Interviewer: The target is a type II toxin-antitoxin system RelE/ParE family toxin, with this sequence: MRILEPFEDHFWEFYNSLPDQAKKKVDYVLQMVITLDRIPKQFFKHLVDGIYEIRIKSGSDIYRIFCFFDEGKPVILLNAIQKKTQKTPRKELERAKSLRSKYYESKDD

The starting antibody Fv, numbered sequentially along each chain, is: VH: QVQLVQSGAEVKKPGASVKVSCKAFGYDFDILGIHWVRQAPGQGLEWVGWILPGLGETKYAQKFQGRVTMTRDTSISTAYMELSRLRSDDTAVYYCARLDTSFSFAWLGVWGQGTMVTVSS VL: DIQMTQSPSSVSASVGDRVTIACRASQDISNYLNWYQQRPGKAPQLLIYAASNLQSGVPSRFSGSGSGTDFTLTINSLQPEDFATYYCQQGYSFSWTFGGGTKLEIK

A model of the two together, with the target as the first chain:
């Protein structure tokens, strides 16, 4: 199965801010990411340069969790956003790339 | 109040098929996986496979690939395991169990009572 | 498939004893190991997940340790209700496997 590893506190800060209905939907989608050999693209999609997004919809609310694979198995969770207002994904995508670089720097310990 | 209730014992002849049911209560059936685990008399636990009810996605242990089919009917919150071309060594108690998760960890947190399947000539 | 080897296959002990059960994986599974207890005639029940985390309601006399390939379940101050068979199970791969079980008999 796939391993989910939050880098720093970004995922947990996002998750803990969610209404209960949204938390349940996030839990459901994360179960798919860890247990399914092939994850339907409506829930998991490659963006660019090895950055992926986990895609969650709860009613009219849209959430995205940016992540990447470390050494083929760990899925490292980076920043996460709500897209209610169609915020610029480029800013958050660049943040995800920056967090990935930081992850690899800390891993060289 | 979370509960899995299985169908009753079955006696089958070699070459036949058996279909065991597992009805879920007390939670949203669609969102948590249902695993099937069997136990031959006096023997250990053996993982058979699992289904994600909301999508119908399945994974089977290699030993059972080609002989097992897992399905569900979400309208009655019921999962099914069908095992075909039965042999005497398929005699076992068959359990259904619900997947529980905590982040990336997963385990079998809720178990049905078991269904005895006896295969004898 | 990942093979899970438990030892011993059975053990006899007295109330109050400390019992240790070993589980070894055929490859590195990190801490993705669960322990189950099965009392005679009953379905298994989760004791420990992720090698060392006690499930809610499990007495503190149970503990788990290990990572990688070698894991242990320890029961401190054995009680009569601990008479059961114990199974380890790896949750690392997409195909789960159980250990062969350890039957604990109380003298």
């Amino acid at each position: 199965m796939r391993i989910l590893e939050p880098f720093e506190d970004h995922f947990w800060e996002f998750y803990n801010s969610l209404p209960d209905q949204a938390k349940k939907k996030v839990d459901y989608v994360l179960q798919m990411v860890i247990t399914l050999d092939r994850i339907p693209k409506q829930f998991f999609k490659h963006l660019v340069d090895g950055i992926y997004e986990i895609r969650i919809k709860s009613g009219s609310d849209i959430y995205r969790i940016f992540c990447f694979f470390d050494e083929g198995k760990p899925v490292i969770l980076l920043n996460a956003i709500q897209k209610k207002t169609q915020k610029t994904p480029r800013k958050e995508l660049e943040r995800a790339k920056s967090l990935r670089s930081k992850y690899y720097e800390s891993k060289d310990d | 109040q979370v509960q899995l209730v299985q169908s009753g014992a079955e006696v089958k002849k070699p070459g036949a098929s058996v279909k065991v049911s597992c009805k879920a209560f007390g939670y949203d059936f669609d969102i948590l996986g249902i695993h099937w685990v069997r136990q031959a008399p006096g023997q250990g636990l053996e993982w058979v496979g699992w289904i994600l009810p909301g999508l119908g996605e399945t994974k089977y242990a290699q030993k059972f690939q080609g002989r097992v089919t897992m399905t569900r009917d979400t309208s009655i919150s019921t999962a099914y395991m069908e095992l075909s071309r039965l042999r005497s060594d398929d005699t076992a108690v068959y359990y259904c169990a619900r997947l529980d998760t905590s982040f990336s960890f997963a385990w079998l947190g809720v178990w049905g009572q078991g269904t005895m399947v006896t295969v004898s000539s | 498939d990942i093979q899970m080897t438990q030892s011993p296959s059975s053990v006899s002990a007295s109330v109050g004893d400390r019992v240790t059960i070993a589980c070894r994986a055929s490859q590195d599974i990190s801490n993705y190991l669960n322990w189950y207890q099965q009392r005679p005639g009953k379905a298994p029940q989760l004791l420990i997940y992720a090698a060392s985390n006690l499930q809610s309601g499990v007495p503190s006399r149970f503990s788990g340790s290990g990572s990688g390939t070698d894991f242990t379940l320890t029961i401190n101050s054995l009680q009569p209700e601990d008479f059961a068979t114990y199974y380890c199970q790896q949750g690392y791969s997409f195909s789960w496997t159980f250990g062969g079980g350890t039957k604990l008999e109380i003298k």

Designer: Every structure and every verdict on binding here comes from a computed prediction of the interface, not from a measurement.

Interviewer: Could W to K at light position 96 boost affinity for the target?

Designer: No, it is predicted to reduce binding sharply. Light W96, in CDR-L3, rests against target M1, while the lysine cannot be placed with confidence. A broad aromatic ring probably suits the greasy methionine much better than a flexible, charged side chain does. The starting design remains the current lead.

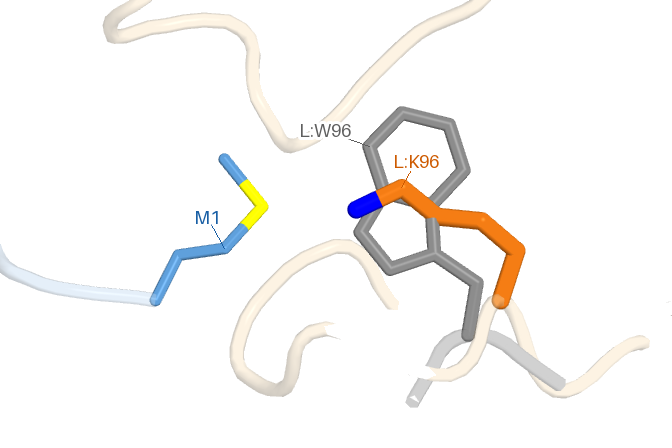
W to K at light position 96 is overlaid on the starting pose near target M1, with the old side chain gray, the new one orange and the target blue. In every panel, a dashed line is a polar contact in that particular model; the text goes by what most predictions agree on, which may be fewer bonds.

Interviewer: Should I prioritize L to Q at heavy position 32?

Designer: There is no particular reason to, as predicted binding is about the same. Leucine and glutamine alike only graze target Q31 from this CDR-H1 position, so the polar amide finds no clear partner on the target. The leucine stays.

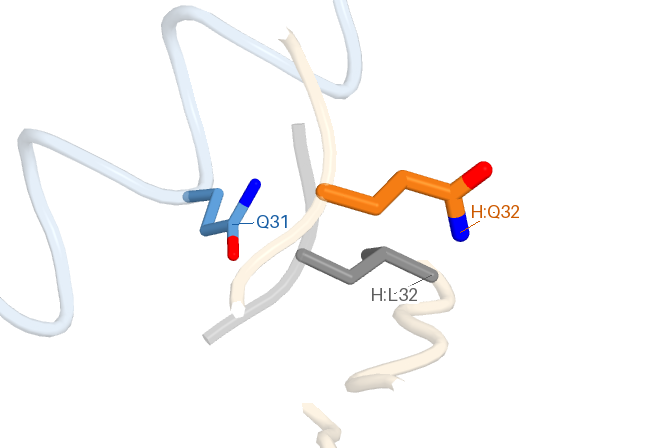
L to Q at heavy position 32 is shown beside target Q31.

Interviewer: If a candidate with D to W at heavy position 30 were built, would it beat the current lead?

Designer: Probably not; they are predicted to be even. The CDR-H1 aspartate just brushes target Y28, whereas tryptophan lies against target K24, K25 and Y28. Heavy D28 also gains a salt bridge to target K24. However, heavy I31 trades target Y28 for K24, and heavy F103 loses target L77. The gains and losses may cancel, and the mutation is not kept.

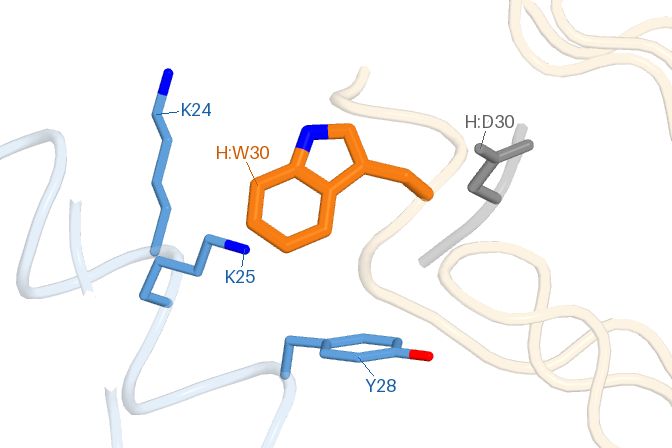
D to W at heavy position 30 is shown with target K24, K25 and Y28.

Interviewer: Does F to Y at light position 94 weaken binding?

Designer: No, modelled binding looks unaffected. This CDR-L3 phenylalanine contacts target M1, R2, T35 and D37. Tyrosine retains M1 and T35, while heavy F103 picks up target L30 and light Y92 picks up target I3. Either ring seems to serve, and the current lead keeps phenylalanine.

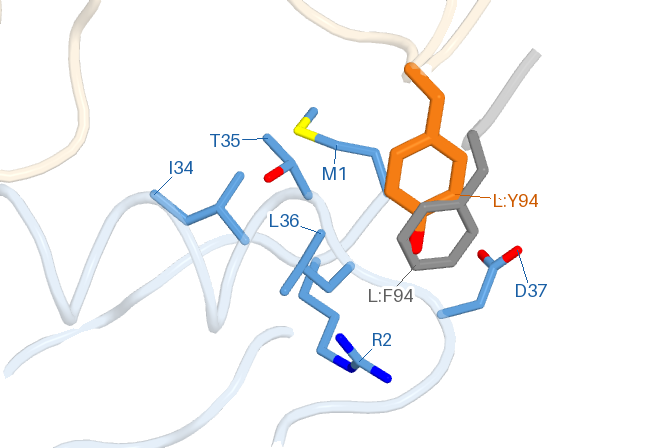
F to Y at light position 94 appears among target residues including M1, R2, T35 and D37.

Interviewer: Is binding impaired by G to A at heavy position 54?

Designer: Yes, it is predicted to be impaired. The CDR-H2 glycine hardly reaches target Y28, and alanine packs against it, so the contacts alone don't explain the loss. The loop may need a backbone shape that glycine adopts more easily. Glycine stays.

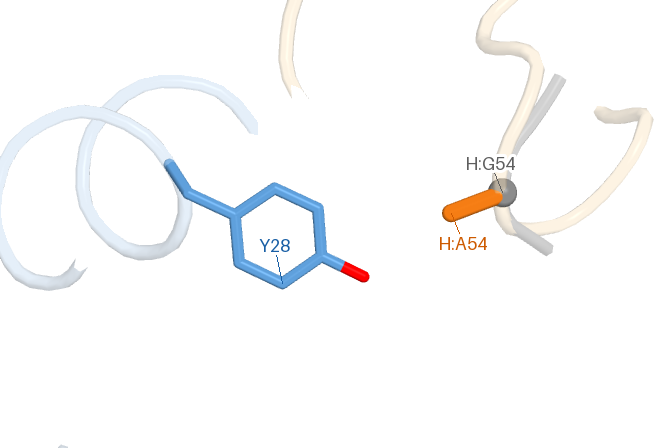
G to A at heavy position 54 is shown next to target Y28.

Interviewer: Could G to F at heavy position 33 strengthen binding?

Designer: Yes, the prediction is for stronger binding. Glycine here in CDR-H1 offers a backbone hydrogen bond to target Q31. Phenylalanine instead lays its ring against Q31 and T35 on a target helix. Heavy T101 also settles against target Q31, and heavy F103 against target L30. The side chain plausibly fills space that glycine leaves empty. This candidate becomes the current lead.

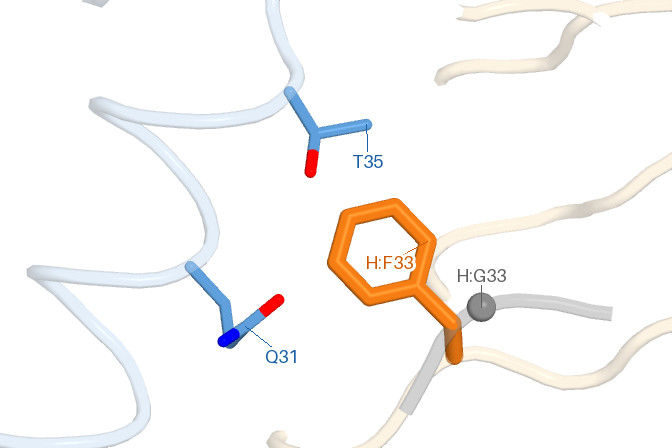
G to F at heavy position 33 is shown with target Q31 and T35.

Interviewer: Does L to F at heavy position 55 deserve priority when I choose what to make?

Designer: Not especially; computed binding is essentially unchanged. The CDR-H2 leucine already covers target M32, P40 and F43. Phenylalanine adds target Q42, and its neighbours adjust, with heavy L52 exchanging target Y28 for L36. Leucine appears sufficient for this hydrophobic patch, and it is retained.

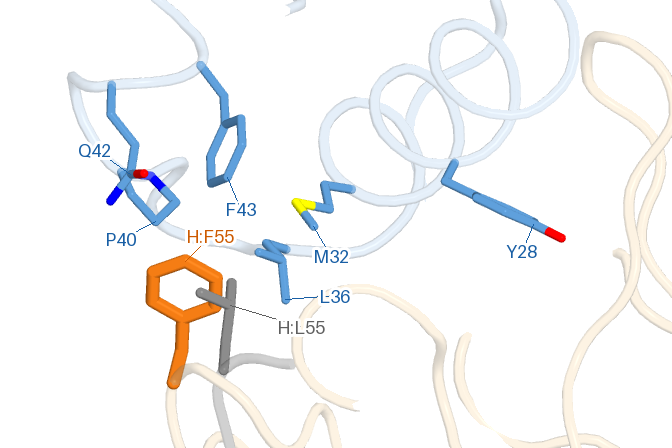
L to F at heavy position 55 is shown with target Y28, M32, L36, P40, Q42 and F43.

Interviewer: Would a candidate with F to L at heavy position 33 outdo the current lead?

Designer: Probably not; the prediction puts them level. Leucine still sits against target T35, and the backbone hydrogen bond to target Q31 returns in place of the ring's packing. Among other shifts, heavy K59 gains a salt bridge to target D37 and heavy L52 loses target Y28. Both side chains reach target T35 where glycine does not, which suggests that hydrophobic bulk matters more than aromaticity. Heavy F33 stays.

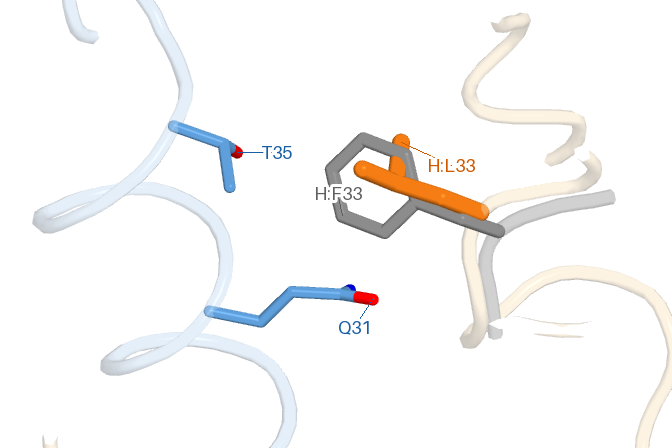
F to L at heavy position 33 appears beside target Q31 and T35.

Interviewer: Does I to F at heavy position 31 weaken binding?

Designer: No, it looks unaffected in the prediction. The CDR-H1 isoleucine leans on target Y28. Phenylalanine extends to target K25 as well, though heavy L52 loses its contact with target Y28. A larger nonpolar surface seems to bring no net benefit, so the mutation is set aside.

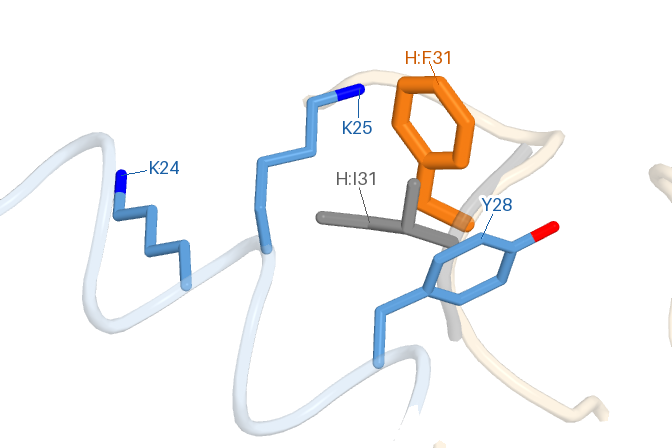
I to F at heavy position 31 is shown with target K24, K25 and Y28.

Interviewer: Is binding impaired by D to F at heavy position 30?

Designer: No, it is predicted to be preserved. Like aspartate, phenylalanine only skims target Y28, and heavy L55 loses touch with target F43. Together with the tryptophan result, this suggests a tolerant position with little to gain from a ring. The aspartate remains.

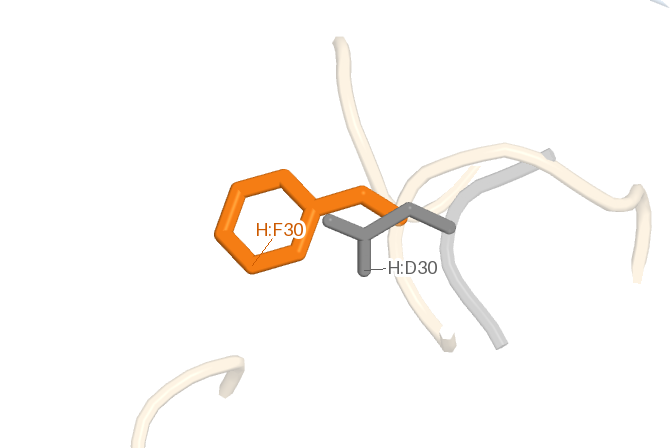
D to F at heavy position 30 is shown, with no target residue near enough to draw.

Interviewer: Could F to T at heavy position 103 boost affinity?

Designer: No, it is expected to reduce it. From CDR-H3, the phenylalanine nestles among target L4, P6, F11, W12, L30 and L77, a hydrophobic pocket formed by strands and helices. Threonine contacts only target W12 and Y15, and is probably too small and polar to fill that pocket. The current lead keeps heavy F103.

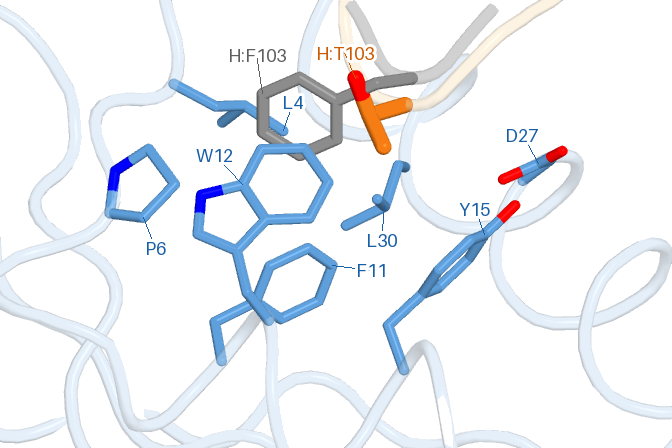
F to T at heavy position 103 is shown with target L4, P6, F11, W12, Y15, D27 and L30.

Interviewer: Should I prioritize I to E at heavy position 31?

Designer: Yes, predicted binding rises. Glutamate preserves the isoleucine's contact with target Y28, and also lies along target K25 and forms a salt bridge with it. Phenylalanine reaches the same residues without benefit, so the complementary charge is the likely reason. The mutation joins heavy F33 in the current lead.

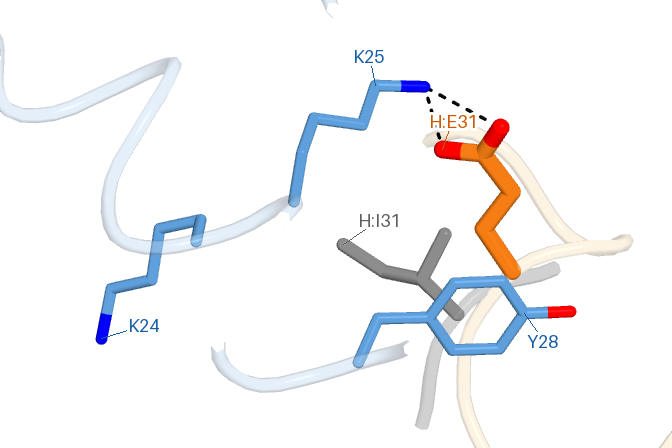
I to E at heavy position 31 appears with target K24, K25 and Y28.

Interviewer: Suppose T to N at heavy position 101 were built. Would it bind better than the current lead?

Designer: Probably not; they are modelled as about equal. In the current lead, this CDR-H3 threonine makes only glancing contact with target D27 and Q31. Asparagine packs against D27 and hydrogen-bonds to its backbone. That bond may merely repay the cost of taking the amide out of water. Threonine stays.

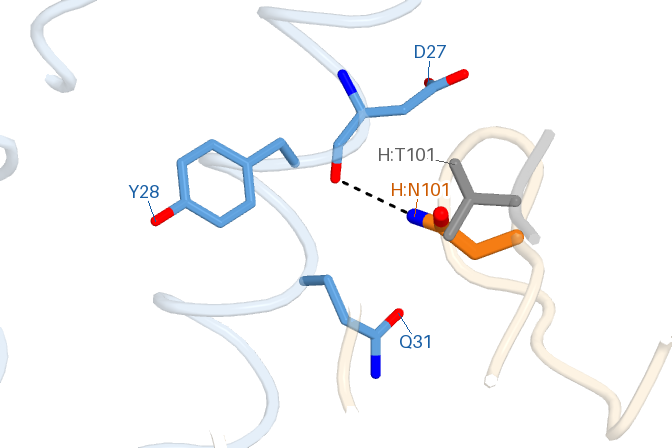
T to N at heavy position 101 is shown with target D27, Y28 and Q31.

Interviewer: Does L to H at heavy position 32 weaken binding?

Designer: No, it is predicted to strengthen it. Both leucine and histidine scarcely meet target Y28, so the contacts don't account for the gain. Histidine might support the shape of CDR-H1 in a way that glutamine, tried with different neighbours, does not, but that is conjecture. The mutation is carried into the current lead.

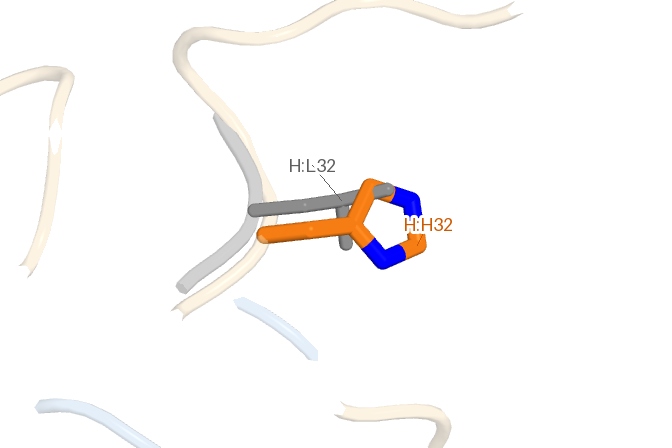
L to H at heavy position 32 is shown, with no target residue within drawing distance.

Interviewer: Is binding impaired by A to I at heavy position 106?

Designer: Yes, computed binding falls. The CDR-H3 alanine lightly touches target Q31, while isoleucine has no consistent contact with the target. Heavy L52 also loses target Y28, and heavy F103 loses a backbone hydrogen bond to target D27. The branched side chain may nudge the surrounding loops out of place. Alanine is retained.

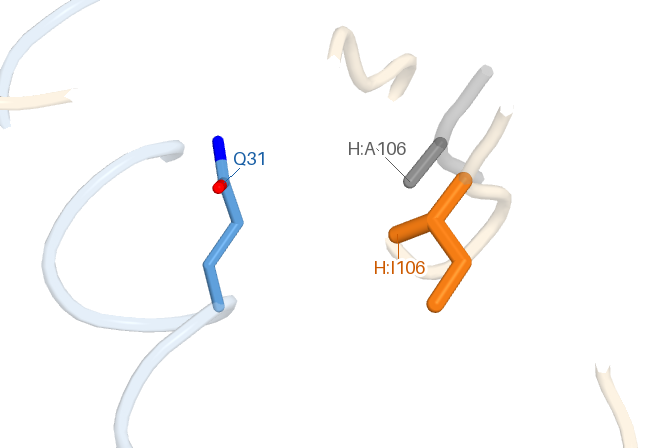
A to I at heavy position 106 is shown near target Q31.

Interviewer: Which candidate ranks best overall?

Designer: The one combining I to E at heavy position 31, L to H at heavy position 32 and G to F at heavy position 33. It is predicted to bind far better than the start, with a confidently modelled interface. Its sequence is: VH: QVQLVQSGAEVKKPGASVKVSCKAFGYDFDEHFIHWVRQAPGQGLEWVGWILPGLGETKYAQKFQGRVTMTRDTSISTAYMELSRLRSDDTAVYYCARLDTSFSFAWLGVWGQGTMVTVSS VL: DIQMTQSPSSVSASVGDRVTIACRASQDISNYLNWYQQRPGKAPQLLIYAASNLQSGVPSRFSGSGSGTDFTLTINSLQPEDFATYYCQQGYSFSWTFGGGTKLEIK

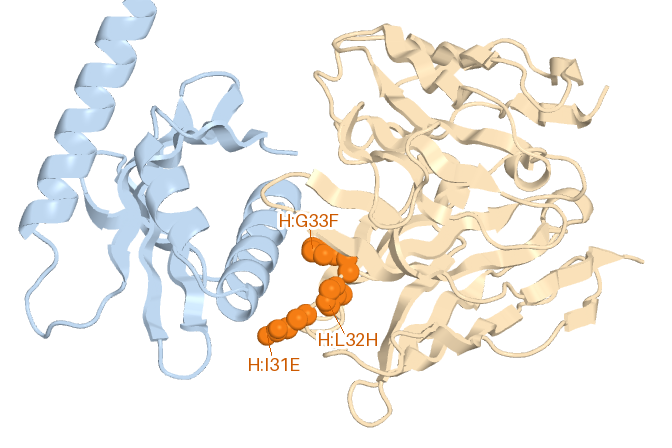
The final complex shows the target in pale blue and the binder in pale orange, with side chains that differ from the start as orange spheres.

Interviewer: What does this target want from a binder?

Designer: The predictions favor large hydrophobic anchors: heavy F103 in the pocket around target L4, F11 and W12, and tryptophan at light 96, which meets target M1 in the starting design. Along the target helix, they favor an acidic residue at heavy 31 facing target K25, and phenylalanine or leucine at heavy 33 against target T35. Histidine is preferred at heavy 32, for unclear reasons. Heavy W50 and L52 add packing against target T35 and L36, and Y28 and M32, respectively, though no candidate varies them.

Larger aromatics at heavy 30, 31 and 55 bring no predicted gain, even where they add contacts. The predictions disfavor lysine at light 96, a small polar residue at heavy 103, and added bulk at heavy 54 or 106, where glycine and alanine fare better.